User: The target is the SRA1/Sec31 domain-containing protein from Cellia.

Target sequence: MSGENYRSPTKSHEPGWNDPPPKLTSKSSVTASGGSENTPSREEMFRQIQTVFDEYVQRSEEGRRATVQKRFNLMYQQWTDKKLPEVLEKLIYMLVTALQEQDVNRANAVHRTIVCDHGSVCVMWAPVLRHPIMELQQRGEETGNDDNSIVQPIQ

Starting minibinder: RREEERRREEEERRRLKQIIKEPIYEFFIFIDEAFDSSGDDDDDDEDILKKLAMVLEFAYEVLGSLENAPPSAIIRAIKEFIALANRLKREFRR

Reply: Every structure and effect described here comes from a prediction model, not from measurement.

User: The first variant is F28→N + L56→M. In the binder's first helix, F28 lies against target V115, G119, V123, A126 and P127; in its second, L56 touches target V123. What happens?

Reply: Predicted affinity rises, and this becomes the parent sequence. N28 keeps only target V115 and P127, while M56 still meets V123. The ring may be too bulky here, but either edit could be responsible.

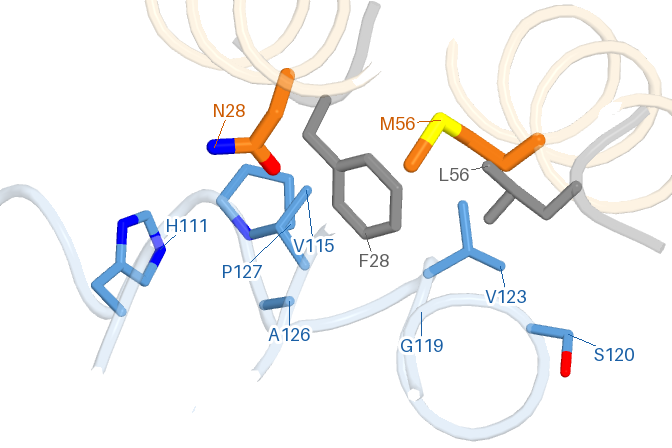
F28→N + L56→M near target V115, V123 and P127, with old side chains gray, new ones orange and target residues blue. Throughout, dashed lines are the polar contacts of just the one model drawn; the description keeps to bonds found in a majority of the models.

User: What about D36→M? This first-helix aspartate forms a salt bridge with target R64.

Reply: Predicted affinity rises sharply, so the edit is kept. M36 reaches across target R64, T67, V68, V128 and H131. Covering this partly nonpolar patch is probably worth more than the salt bridge.

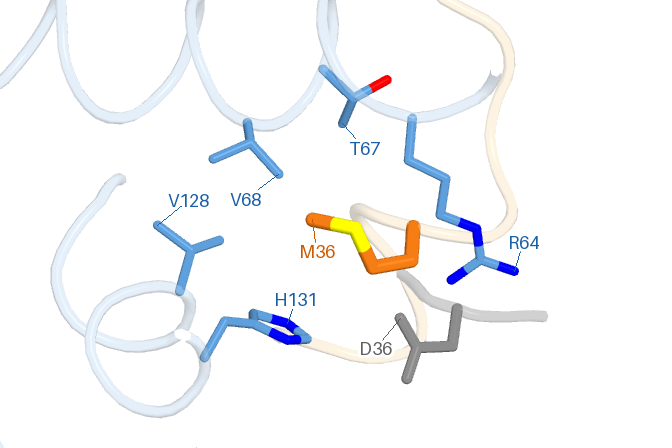
D36→M beside target R64, T67, V68, V128 and H131.

User: Next is E22→K + I29→R, both in the first helix. E22 pairs with target R112, and I29 rests against target R130.

Reply: There is a steep fall in predicted affinity, and the binder can no longer be placed reliably. Both edits put positive charge near a target arginine, so repulsion is plausible.

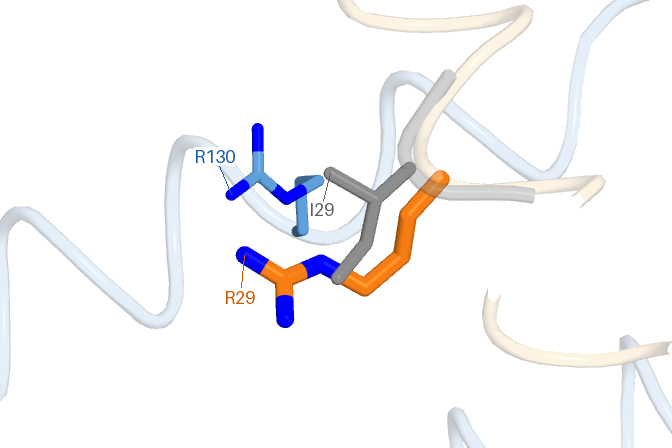
I29→R beside target R130, laid onto the parent's pose.

User: And E22→K alone, at that salt bridge to target R112?

Reply: Predicted affinity falls, though less. K22 finds no lasting partner, suggesting that the charge pair matters and that I29→R adds harm of its own.

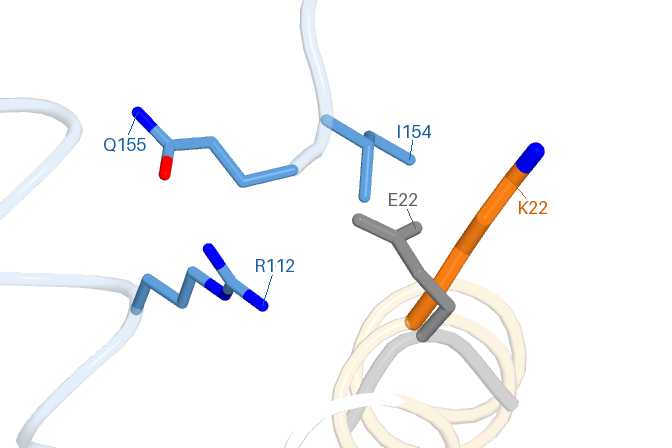
E22→K near target R112, I154 and Q155.

User: How about M36→F + E46→G? M36 covers the target patch around V68 and V128, and E46, in the binder's loop, pairs with target K70 and R71.

Reply: Predicted affinity holds level, and the parent stays. F36 touches the same five residues as methionine, while G46 makes no stable contact. Another large hydrophobe apparently serves at 36, and the E46 salt bridges seem dispensable unless the two effects cancel.

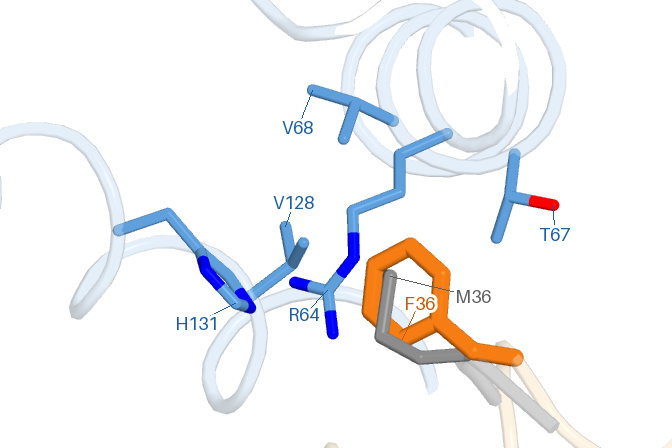
M36→F beside target R64, T67, V68, V128 and H131.

User: Take D32→I + F35→D, in the first helix. D32 touches target P127, pairs with R130 and hydrogen-bonds to H131. F35 sits against target R71, M124, P127 and V128.

Reply: Predicted affinity falls a long way. I32 touches target P127 and R130 without polar bonds, and D35 keeps only R71, through a salt bridge. Each new side chain seems mismatched to its site, though their shares are unknown.

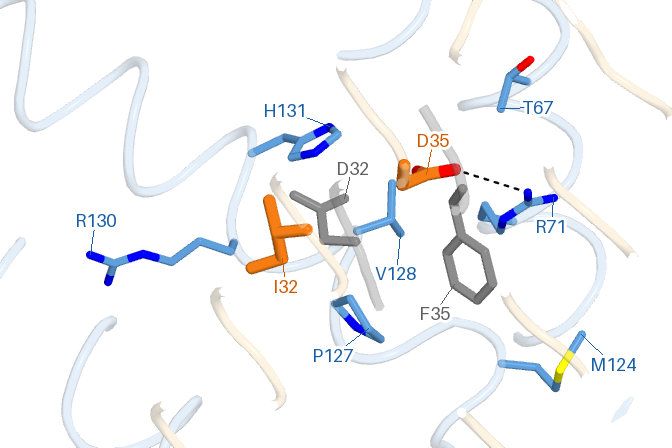
D32→I + F35→D among target R71, M124, P127, V128, R130 and H131.

User: What of K21→V + E46→L? First-helix K21 touches target C116 and pairs with D117, while E46 pairs with target K70 and R71.

Reply: The predicted fall in affinity is large. V21 still meets target C116 but cannot pair with D117, and L46 has no regular partner. Since glycine at 46 seems tolerated, the lost charge at 21 is a likely cause, though leucine could also disturb the loop.

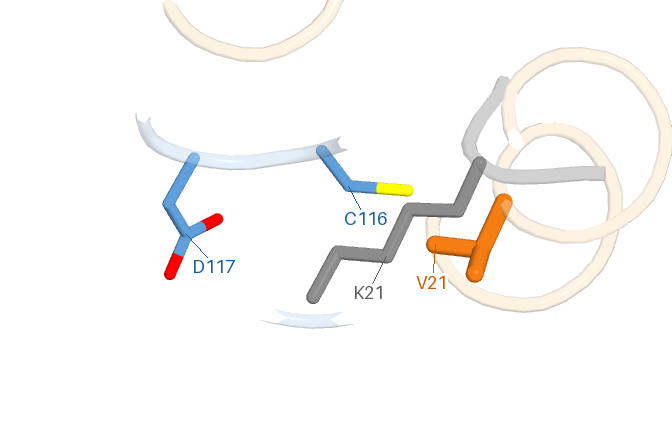
K21→V beside target C116 and D117.

User: N28 touches target V115 and P127. What does N28→I do?

Reply: Predicted affinity falls heavily. I28 touches the same pair, but binder F35 loses target M124 and P127. A branched hydrophobe may seat the helix differently; the contacts at 28 alone do not explain it.

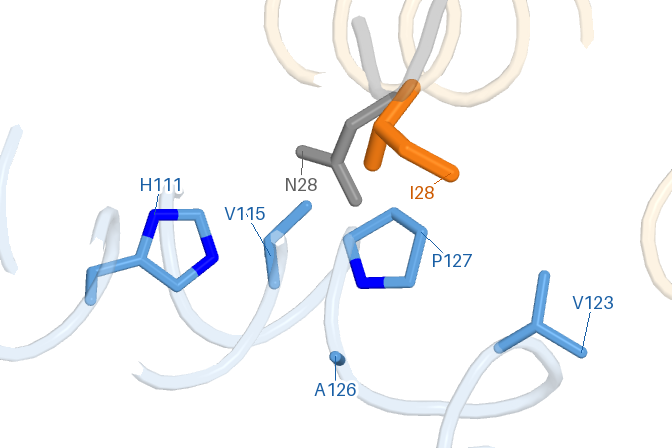
N28→I near target V115, A126 and P127.

User: Consider D32→S + M36→S + D40→K + E46→D. D32 bonds to target R130 and H131, and M36 covers the patch around V128. In the loop, D40 touches target A66, and E46 pairs with K70 and R71.

Reply: Affinity is predicted to fall substantially. S32 hydrogen-bonds to the backbone of target P127 but lacks the R130 salt bridge. S36 retains only target R64 and H131, and both loop positions lose their partners. Several losses probably add up.

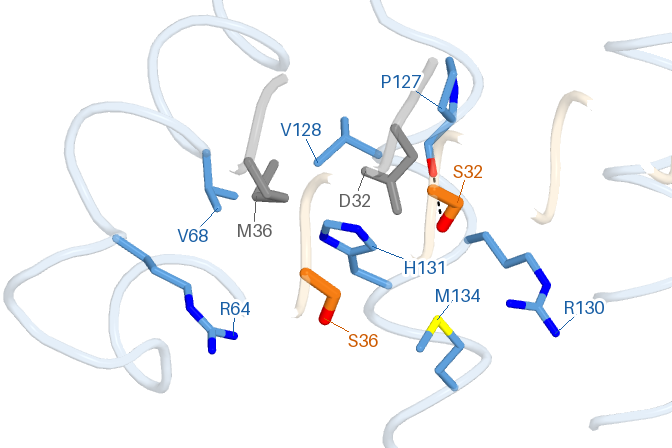
D32→S + M36→S near target R64, P127, R130 and H131.

User: And N28→Q + D32→S? N28 meets target V115 and P127, and D32 bonds to target R130 and H131.

Reply: This brings a large fall in predicted affinity. The binder shifts, Q28 keeps only target V115, and S32 again lacks the salt bridge. Binder M36 also loses target T67 and V68, so these positions may help align the helix.

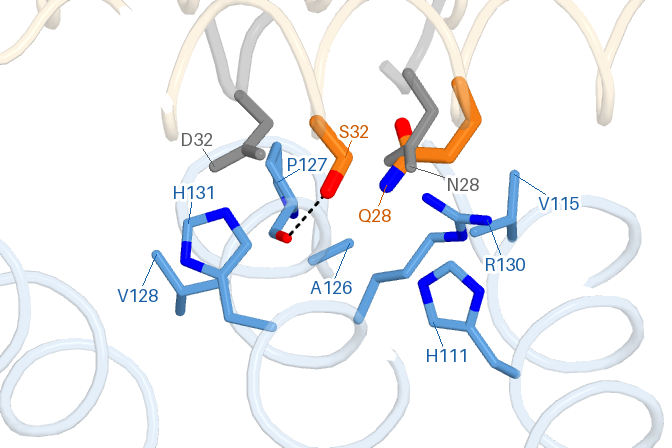
N28→Q + D32→S near target V115, P127, R130 and H131.

User: First-helix I31 touches target P127. What about I31→M?

Reply: Predicted affinity is essentially unchanged, so I31 stays. Methionine makes the same contact, which apparently suits either hydrophobe.

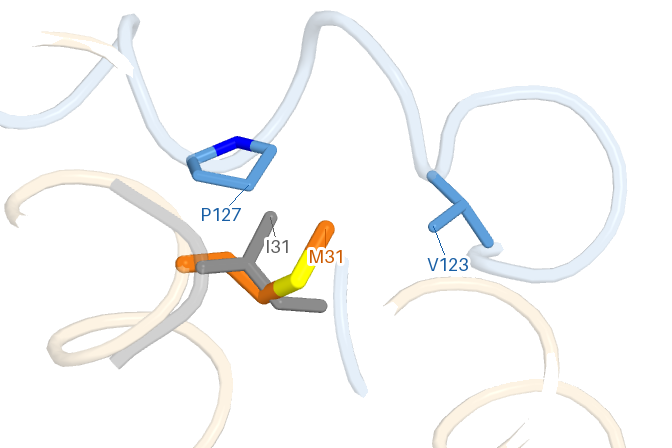
I31→M near target V123 and P127.

User: In the second helix, Y60 hydrogen-bonds to the backbone of target V115 and touches G119, S120 and V123. How does Y60→F fare?

Reply: Predicted affinity rises, and F60 joins the parent sequence. The ring now lies against target C116, D117, G119 and S120. Removing the hydroxyl costs a hydrogen bond but may let the ring settle more snugly.

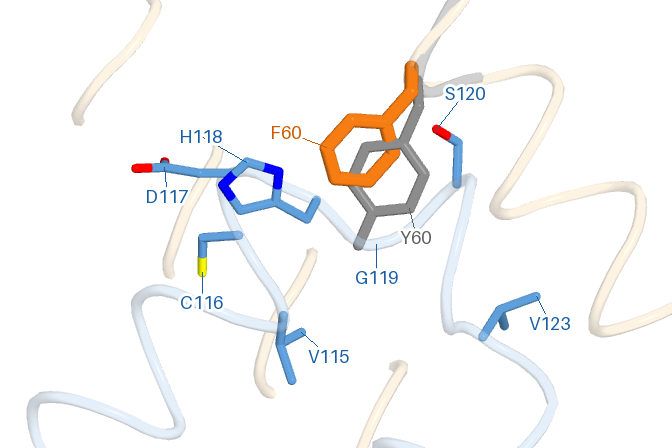
Y60→F along target V115 to S120 and V123.

User: Next comes Y25→R + I29→V + I31→V + F35→Y, all in the first helix. Y25 hydrogen-bonds to target H111 and touches R112 and V115. I29 meets target R130, I31 meets P127, and F35 spans R71, M124, P127 and V128.

Reply: Predicted affinity falls drastically, with no dependable binding position. Replacing a ring with positive charge beside target R112 is a plausible cause, but no edit is isolated.

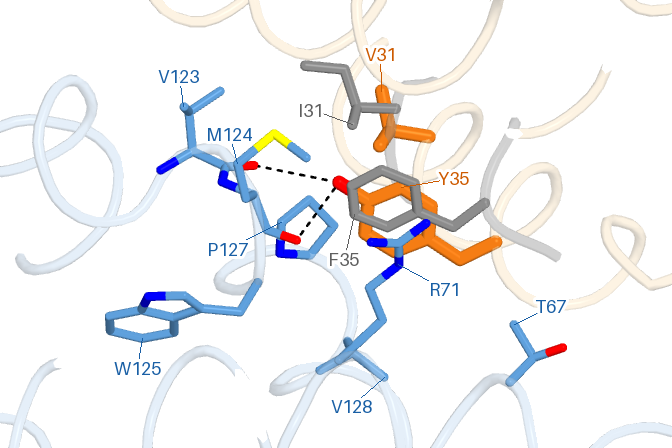
I31→V + F35→Y near target R71, M124, P127 and V128.

User: What about I29→V + F35→I, at those same contacts with target R130 and the patch around M124?

Reply: Little changes in predicted affinity, and the parent stands. V29 still touches target R130, while I35 keeps R71 and V128. Smaller hydrophobes seem adequate at both positions.

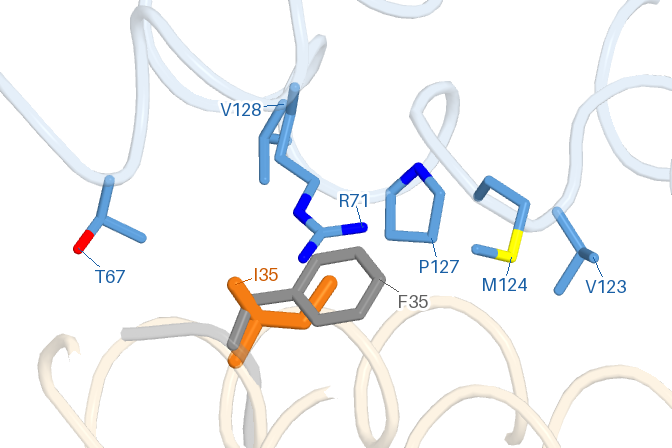
F35→I near target R71, M124 and V128.

User: And N28→F + F35→Q? N28 touches target V115 and P127, and F35 lies between target R71 and V128.

Reply: Predicted affinity falls markedly. F28 regains its broad starting contacts. Q35 touches target R71 and hydrogen-bonds to the M124 backbone, but loses P127 and V128. Bulk at 28, polarity at 35 or both could be responsible.

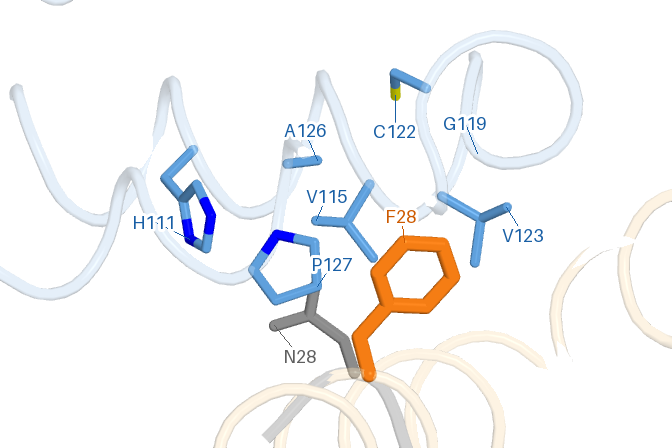
N28→F near target V115, G119, V123, A126 and P127.

User: M36 spans target R64, T67, V68, V128 and H131. What does M36→S do alone?

Reply: The result is a big fall in predicted affinity. Serine only grazes target R64 and H131, and binder D32 and F35 lose some packing too. It is probably too short and polar for this patch.

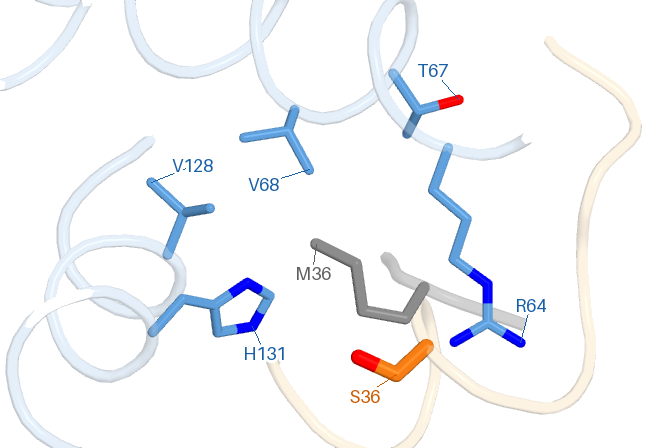
M36→S beside target R64, T67, V68, V128 and H131.

User: How about M36→L + F60→Y? M36 covers that same patch, and F60 lies on target C116, D117, G119 and S120.

Reply: Predicted affinity falls sharply. L36 reaches only target H131, and Y60 returns to its earlier arrangement. Tyrosine is already known to be less favored, and leucine's shorter reach probably adds to the loss.

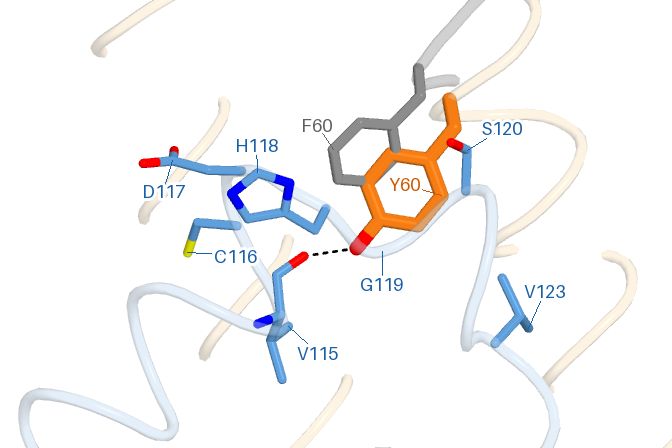
F60→Y along target V115 to S120 and V123.

User: Take K21→R + I29→V + S38→A + E46→N. K21 touches target C116 and pairs with D117, I29 meets R130, and E46 currently pairs with K70. S38, in the first helix, has no lasting target contact.

Reply: Predicted affinity rises, and all four edits are kept. R21 and V29 preserve their contacts, while A38 and N46 have no stable ones. In the binder's loop, D43 now pairs with target K70 and R71, and D41 makes a backbone hydrogen bond to K70, although binder M36 loses target V68 and H131. The rearranged loop may explain the gain, but no single edit can be credited.

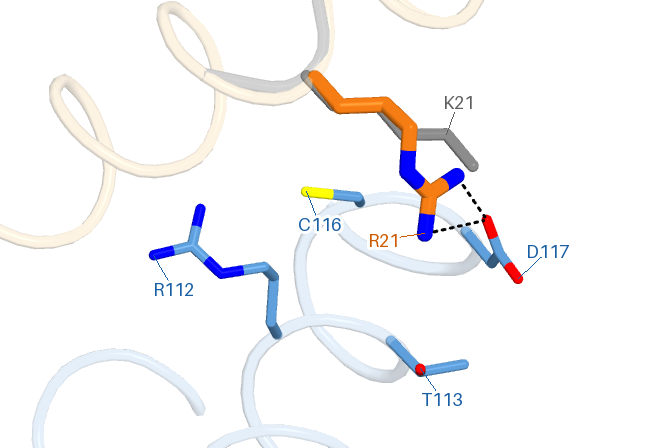
K21→R near target C116 and D117.

User: Which design is best overall, and what does this target want?

Reply: That last variant is best, with a confidently modelled interface and far higher predicted affinity than the start.

Final minibinder: RREEERRREEEERRRLKQIIREPIYEFNVFIDEAFMSAGDDDDDDNDILKKLAMVMEFAFEVLGSLENAPPSAIIRAIKEFIALANRLKREFRR

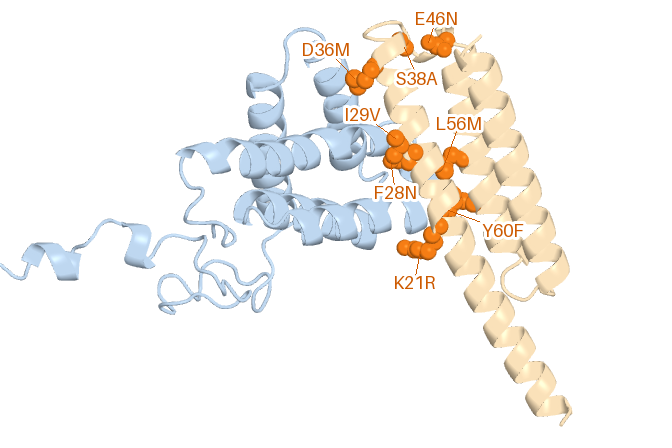
The final complex, with the target pale blue, the binder pale orange and side chains that differ from the start as orange spheres.

The predictions favor a first helix that matches the target's charges: a basic residue at 21 for target D117, glutamate at 22 for R112, and aspartate at 32 for R130 and H131. Acidic loop residues such as binder D43 can meet target K70 and R71.

Among the packing positions, they favor methionine or phenylalanine at 36, phenylalanine or isoleucine at 35, and phenylalanine over tyrosine at 60. Asparagine does best at 28, while 29 and 31 accept modest hydrophobic swaps. Binder Y25 and M56 also contact the target, but neither is tested alone.

They argue against lysine at 22, isoleucine at 28 and short polar residues at 36. On the weaker evidence of combined edits, they also discourage arginine at 25 or 29, polar residues at 35, and removing the charge at 21 or 32.